The starting design is a 125-residue nanobody modelled against the molybdopterin synthase sulfur carrier subunit from Desulfobacula. Every structure and every effect on binding described here is computed, not measured.

Starting design: EVQLQASGGGFVQPGGSLRLSCAASGYTRFLYAVGWFRQAPGKEREFVSAINLRGGPRTYYADSVKGRFTISRDNSKNTVYLQMNSLRAEDTATYYCAPLYGFAEGDIEADEDYWGQGTQVTVSS

Target: MEITIRLTKSLARLNHDQKDTVRSLSDGCDLAKLIELLDQDMSGIKKTLINHNGDINDSINIYVNGENVRYLQGTGTTLSDGDHIGIIPAAAAG

The predicted pose of the binder on its target:
């Protein structure tokens, strides 16, 4: 399956300053697997997105097709072909 | 990189109508949804309306504009429209369009790194 990802400018610095990127995953993979794949190319991004307990950091929002994954299955949210992932610092995480 | 250009503003009397356009160019396949926002002098930017660009159209409206404003899209032109009817003085603002990360009822999150130049709407008698 093919996943489109949009990063804020601050996170895009880990991706050669490119906000938009694409990844290919096996069918049935979840967000946790996507984050591991991203970390292979964007050194440090997993540590930015995921705390030591394996949960998404409170300072980060991740959206799947516009829906915040905190209202889905978090890092266990299953992905589908053509999904759009938005990754942005949480404004309210002050 | 994707770029959005807002246009179609102007001067109109109360009760009048305007149609705003938000034209997308560049890497448009990475756009999921677009939102309209507005800011009057001395006030914070506020959400107006939003529409997705992928799949069947879904729309959201701020309560202050429901029934008066209609958002639509033309994917063949990579353009989103905001039809504004029954305009009031309080609709006077600079209107901006921006890509969205969050696109859910009560959870609209714009791309804070991009606001571009807006288009001025002035409603005055």
């Amino acid at each position: 399956m093919e996943i489109t990802i949009r990063l804020t400018k601050s996170l895009a610095r880990l991706n050669h300053d490119q906000k938009d990127t694409v990844r290919s995953l096996s069918d049935g993979c979840d967000l946790a697997k996507l984050i591991e794949l991203l970390d292979q190319d964007m050194s440090g991004i997993k540590k930015t997105l995921i705390n030591h307990n394996g949960d998404i950091n409170d300072s980060i929002n991740i959206y799947v097709n516009g829906e915040n994954v905190r209202y889905l299955q978090g890092t266990g949210t299953t992905l589908s072909d053509g999904d759009h992932i938005g990754i942005i610092p949480a404004a309210a995480a002050g | 990189e994707v770029q959005l250009q807002a246009s179609g503003g102007g001067f109109v009397q109360p009760g009048g109508s305007l149609r705003l356009s938000c034209a997308a160019s560049g890497y448009t396949r990475f756009l999921y949804a677009v939102g309209w926002f507005r800011q009057a002098p001395g006030k914070e930017r506020e959400f107006v309306s939003a529409i997705n660009l992928r799949g069947g159209p879904r729309t959201y409206y701020a309560d202050s504009v429901k029934g008066r404003f209609t958002i639509s899209r033309d994917n063949s032109k990579n353009t989103v429209y905001l039809q504004m009817n029954s305009l009031r003085a309080e609709d006077t603002a600079t209107y901006y369009c921006a890509p969205l990360y969050g696109f859910a009822e009560g959870d609209i999150e714009a791309d804070e790194d991009y606001w571009g130049q807006g288009t001025q709407v002035t409603v005055s008698s």

Numbering runs sequentially along each chain, not by an antibody scheme. The binder's CDR1 loop rests Phe30 and Tyr32 on the target's strands and an adjoining loop, while CDR2 contributes Arg54. In CDR3, Tyr101 lies across the strands, and Asp111 and Asp113 meet a positive patch formed by target Arg6 and Lys19. Each round edits the best design so far, and only improvements are carried forward.

## Round 1: Y32T and F103E

Binder Tyr32 touches target Asn65, Gly66 and His84 and hydrogen-bonds to the Asn65 backbone, while binder Phe103 pairs backbones with target Gly66. Do Y32T and F103E make a better binder?

No, a far poorer one is predicted. No reliable pose emerges, so the contacts cannot show which edit is responsible.

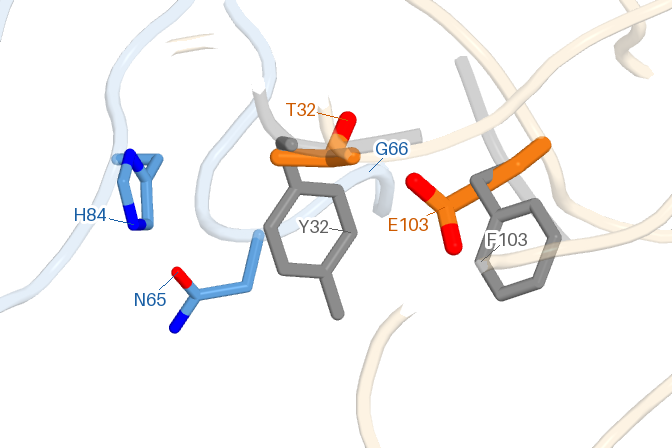
Y32T and F103E near target Asn65, Gly66 and His84, with old side chains gray, new ones orange and target residues blue. Here and below, any dashes link polar atoms that lie close in one sampled model; only those that persist from model to model count as bonds in the text.

## Round 2: Y101H and G102N

Binder Tyr101 lies against target Arg6, Thr8, Tyr63, Gly86 and Ile88 and hydrogen-bonds to the Leu7 backbone. Binder Gly102 grazes target Tyr63 and Gly66. Would Y101H with G102N be a stronger or weaker candidate?

Much weaker, by prediction, with no dependable pose. A smaller, more polar ring might pack badly, or the loop might need glycine.

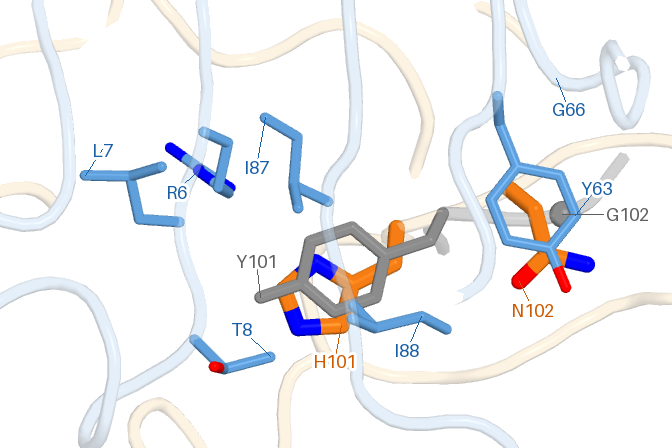
Y101H and G102N near target Arg6, Tyr63 and Gly66.

## Round 3: Y32I

Is binding gained or reduced when Y32I replaces the ring beside target Asn65, Gly66 and His84?

Neither; predicted binding is about unchanged, so tyrosine stays. Isoleucine loses the hydrogen bond but still touches target Asn65 and His84, while other contacts rearrange. Hydrophobic bulk may be enough here.

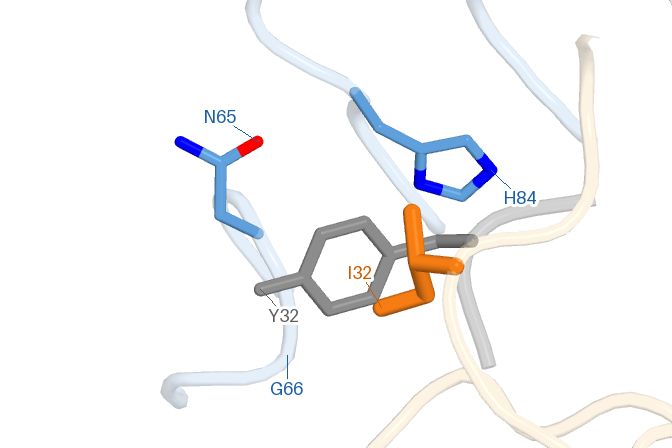
Y32I beside target Asn65, Gly66 and His84.

## Round 4: F103L

Binder Phe103 holds target Gly66 through a backbone hydrogen bond. Does F103L make a better binder?

No, it is predicted to be poorer. The bond survives, and binder Asp107 even gains one to target Tyr63, so the contacts do not explain the decline.

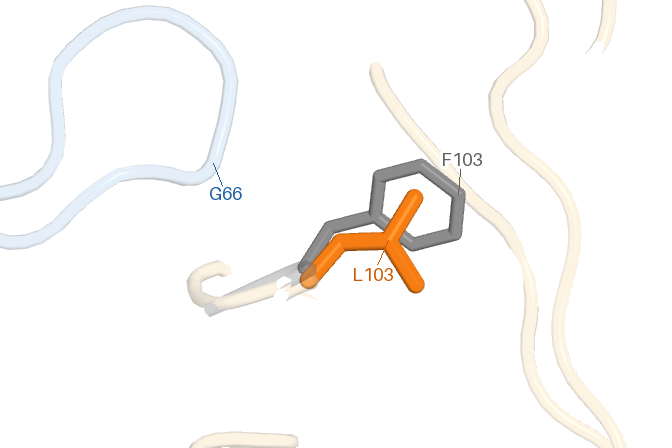
F103L beside target Gly66.

## Round 5: Y101F and D111M

Binder Tyr101 hydrogen-bonds to target Leu7, and binder Asp111 forms salt bridges with target Arg6 and Lys19. Would Y101F with D111M be stronger or weaker?

Far weaker, the prediction suggests, and the binder cannot be placed reliably. Removing a negative charge beside the positive patch is a plausible cause, though neither edit is tested alone.

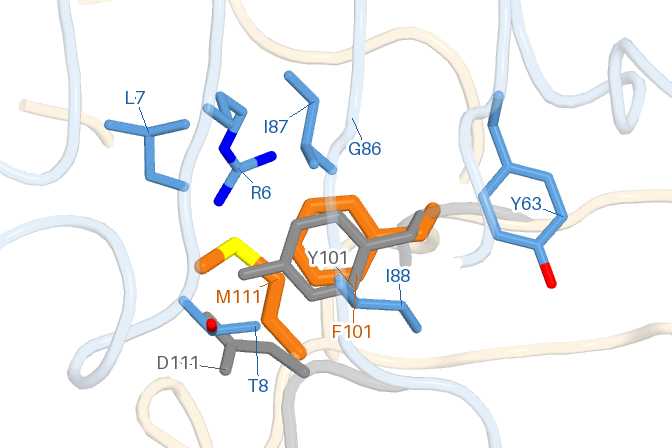
Y101F and D111M with target Arg6, Leu7 and Tyr63.

## Round 6: R29K

Binder Arg29 only brushes target Glu2 and Val22. Is binding gained or reduced with R29K?

Neither; computed binding stays about level, and arginine remains. Lysine just reaches target Thr4. Trading positive side chains at the rim probably matters little.

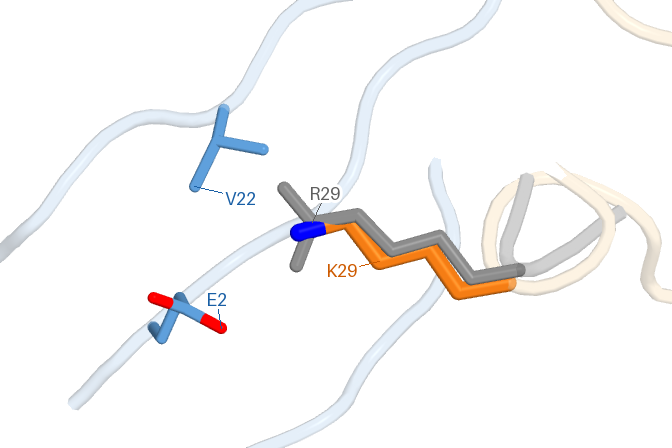
R29K near target Glu2 and Val22.

## Round 7: Y32S

Does Y32S, replacing the tyrosine against target Asn65, Gly66 and His84, improve on the best design so far?

No, the modelled binder is poorer. Serine touches only target His84, and binder Phe30 and Arg54 lose their hydrogen bonds to the target. Since isoleucine is tolerated, bulk here may steady these neighbours.

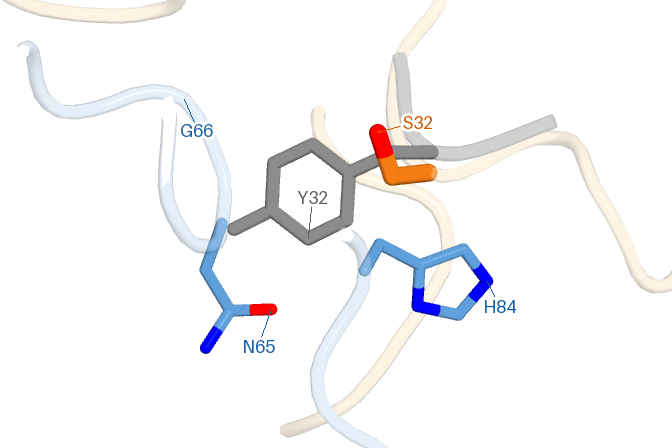
Y32S beside target Asn65, Gly66 and His84.

## Round 8: Y101E and A110Y

Binder Tyr101 spans the target's strands, while binder Ala110 skims target Ile88. Would Y101E with A110Y be a stronger or weaker candidate?

Weaker, by prediction. Glutamate gains a salt bridge to target Arg6 and a hydrogen bond to His84, but leaves target Leu7, Thr8 and Tyr63. Binder Tyr110 adds little contact, and binder Asp113 loses its bonds. The new polar contacts may not repay the loss of a broad ring.

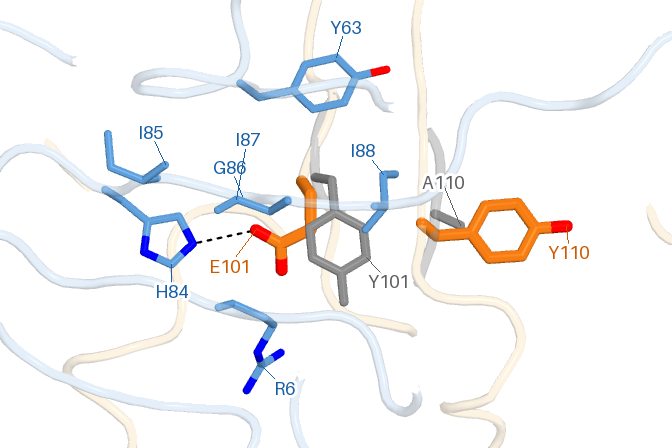
Y101E and A110Y with target Arg6, His84 and Ile88.

## Round 9: Y32K and D107G

Binder Tyr32 leans on target Asn65, Gly66 and His84, and binder Asp107 lightly meets target Tyr63, Asn68 and Tyr71. Is binding gained or reduced with Y32K and D107G?

Predicted binding is greatly reduced, leaving no trustworthy pose. Lysine may bring charge into a packing site, or glycine may loosen CDR3.

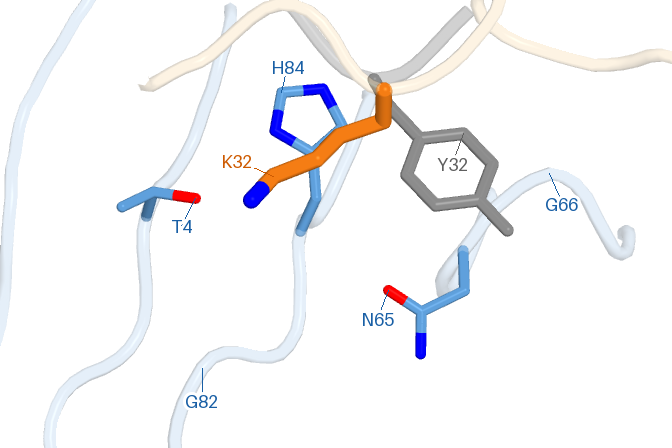
Y32K near target Asn65, Gly66 and His84.

## Round 10: Y101F and E109R

Binder Tyr101 hydrogen-bonds to target Leu7, and binder Glu109 rests against target Tyr63 and Ile88. Do Y101F and E109R make a better binder?

Yes, it is predicted to be better, and both edits are carried forward. Phenylalanine keeps the ring's contacts and now packs against target Leu7, while arginine touches only target Tyr63. The hydroxyl appears dispensable, which casts suspicion on D111M in round 5, but neither edit here can take sole credit.

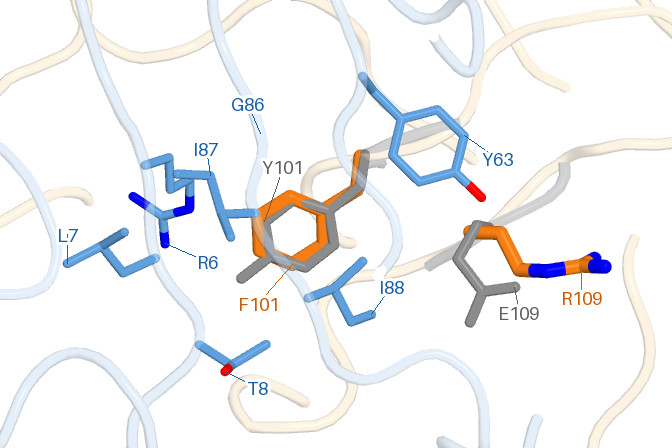
Y101F and E109R with target Leu7, Tyr63 and Ile88.

## Round 11: Y114D

Binder Tyr114 has no lasting contact with the target. Would Y114D be a stronger or weaker candidate?

Stronger, the prediction suggests, so the edit joins the best design so far. Aspartate forms salt bridges with target Arg6 and Lys19. Matching their positive charge likely makes an idle position useful.

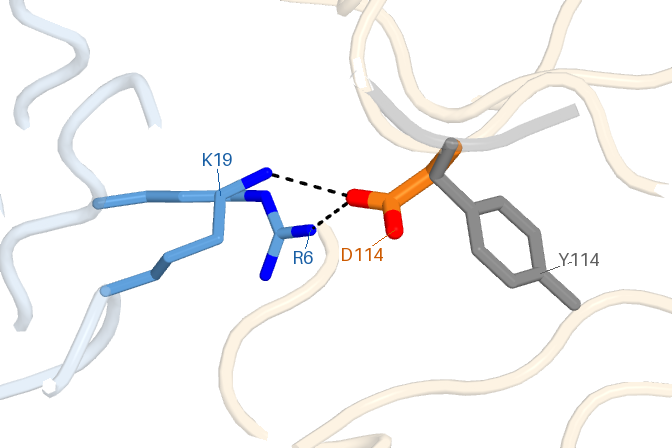
Y114D beside target Arg6 and Lys19.

## Round 12: G102E

Binder Gly102 makes faint contact with target Tyr63 and Gly66. Is binding gained or reduced with G102E?

It is sharply reduced in the model, and no reliable pose remains. Glycine fits tight spaces and unusual backbone angles, and the loop may depend on either ability.

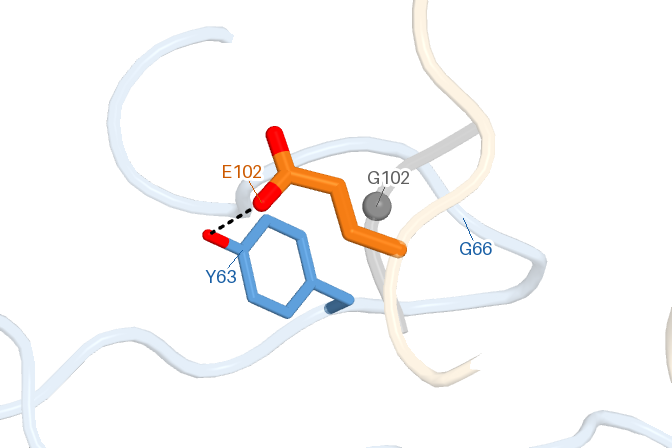
G102E near target Tyr63 and Gly66.

## Round 13: D113E

Binder Asp113 touches target Lys9, hydrogen-bonds to its backbone and forms a salt bridge with target Lys19. Does D113E make a better binder?

No, the two are predicted to be on par, so aspartate stays. Glutamate keeps only the packing against target Lys9, and binder Asp111 loses its salt bridges. New packing elsewhere, or binder Asp114, may compensate.

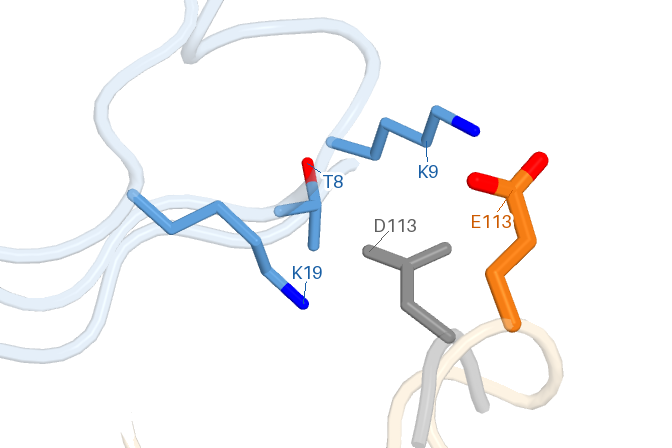
D113E near target Thr8, Lys9 and Lys19.

## Round 14: F30I

Binder Phe30 covers target Thr4, Asp20 and Thr21, and its backbone bonds to target His84. Would F30I be stronger or weaker?

Weaker, by prediction. Isoleucine misses target Thr21, and binder Arg54 loses its bond to target Thr4. Round 3 tolerates both losses, so the ring's flat shape may also matter.

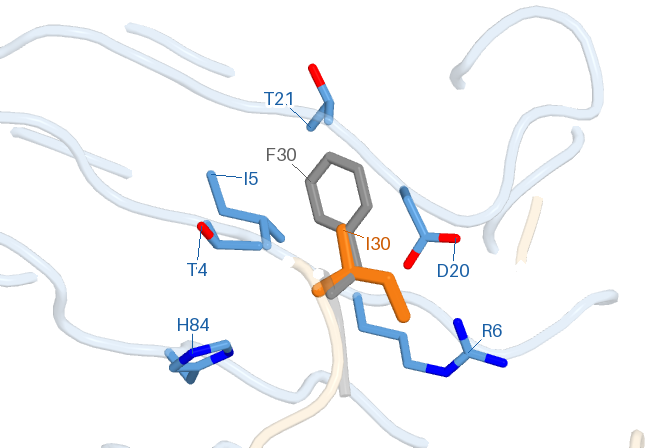
F30I beside target Thr4, Asp20 and Thr21.

## Round 15: F101W and G102W

Binder Phe101 sits among target Arg6, Leu7, Thr8, Tyr63, Gly86 and Ile88, with binder Gly102 just reaching target Tyr63 and Gly66. Is binding gained or reduced with F101W and G102W?

Computed binding falls steeply, with no convincing pose. Adjacent tryptophans probably crowd the site, although losing the glycine could be enough.

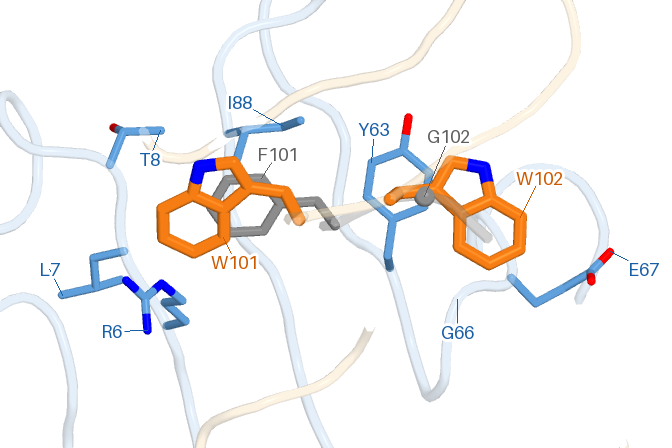
F101W and G102W near target Arg6, Tyr63 and Gly66.

## Round 16: D113N

D113N removes the charge from the aspartate bonded to target Lys9 and Lys19. Is the result a better binder?

No, it is about equal in the model and is not kept. Asparagine retains only packing against target Lys9, and binder Asp111 again loses its bridges as packing grows elsewhere. Charge at binder position 113 seems optional, at least with Asp114 beside it.

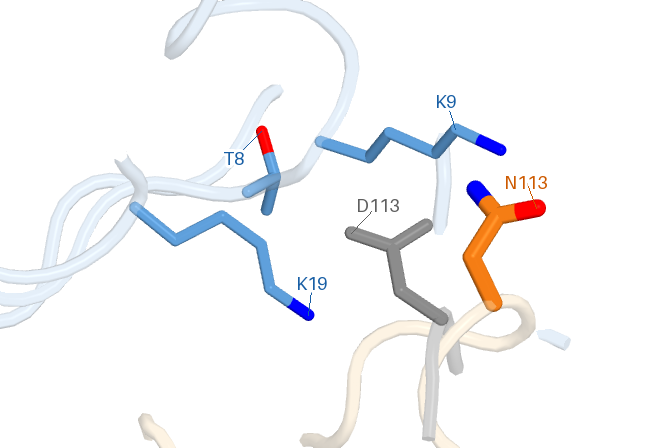
D113N near target Thr8, Lys9 and Lys19.

## Round 17: R54L and F101L

Binder Arg54 hydrogen-bonds to target Thr4 and Gly82 and touches His84, while binder Phe101 covers the strands. Would R54L with F101L be stronger or weaker?

Weaker binding is expected. Binder Leu54 makes no steady contact, and binder Leu101 no longer reaches target Leu7, Thr8 or Tyr63. Either loss could account for the result.

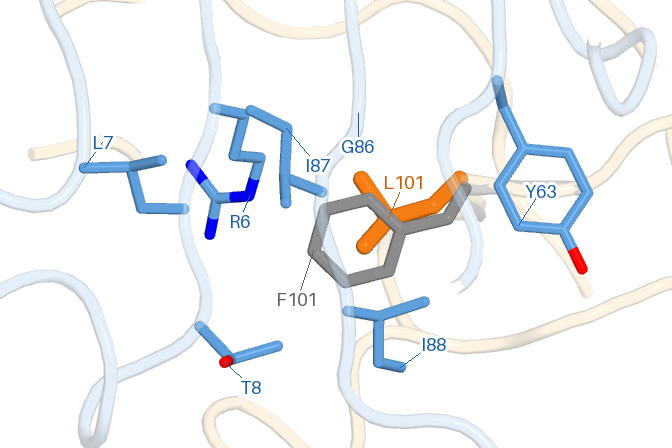
F101L with target Leu7, Thr8 and Tyr63.

## Round 18: F30W and Y32F

Binder Phe30 lies on target Thr4, Asp20 and Thr21, and binder Tyr32 hydrogen-bonds to target Asn65. Is binding gained or reduced with F30W and Y32F?

Reduced, by prediction. Tryptophan trades target Asp20 and Thr21 for Ile5, Arg6, His84 and Ile85. Phenylalanine keeps tyrosine's packing without its hydrogen bond, and binder Arg54 loses its hydrogen bonds. The larger ring may disturb its neighbours, though the edits cannot be separated.

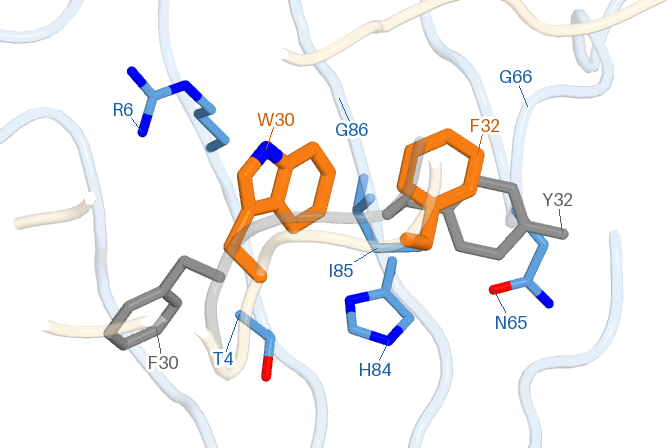
F30W and Y32F near target Thr4, Asn65 and His84.

## Round 19: F103T

Binder Phe103 still pairs backbones with target Gly66. Does F103T make a better binder?

No, a poorer one is predicted. The backbone bond persists, while binder Asp111 and Asp113 lose polar contacts. Similar losses are tolerated in rounds 13 and 16, so they explain little. Since leucine also fares worse, the ring may help shape CDR3.

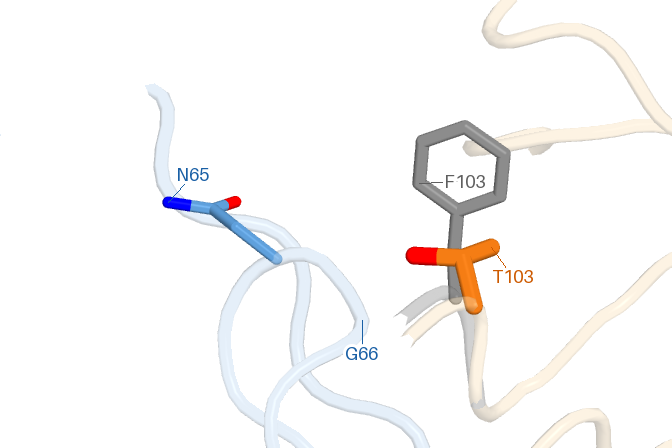
F103T beside target Asn65 and Gly66.

## The resulting design

The best design overall carries Y101F, E109R and Y114D. It is predicted to bind far better than the start, with a confidently modelled interface.

Final design: EVQLQASGGGFVQPGGSLRLSCAASGYTRFLYAVGWFRQAPGKEREFVSAINLRGGPRTYYADSVKGRFTISRDNSKNTVYLQMNSLRAEDTATYYCAPLFGFAEGDIRADEDDWGQGTQVTVSS

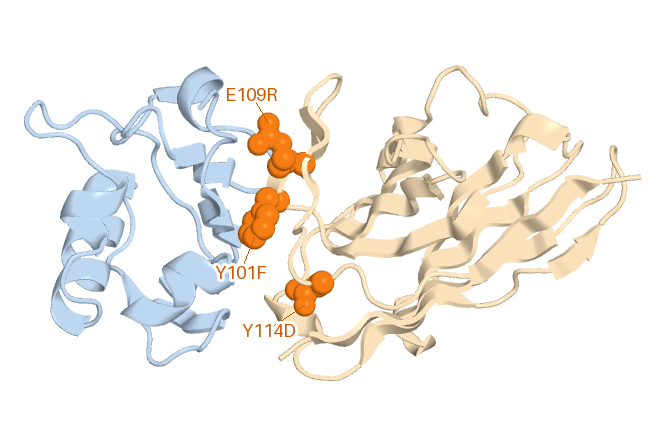
The final complex, with the target pale blue, the binder pale orange and the side chains changed by Y101F, E109R and Y114D as orange spheres.

The predictions favor a binder that lays a ring across the target's strands and offers negative charge to target Arg6 and Lys19. On the binder, that means Phe101, introduced together with Arg109, and Asp114 alongside Asp111. They also favor keeping the binder's Phe30 and Phe103, a bulky residue such as tyrosine or isoleucine at 32, the hydrogen-bonding Arg54, and Gly102. Binder positions 29 and 113 tolerate similar side chains. The edits to avoid are those that shrink 30 or 103, put a small polar residue at 32 or replace the glycine at 102, and, on the less certain evidence of paired edits, those that stray from phenylalanine or tyrosine at 101.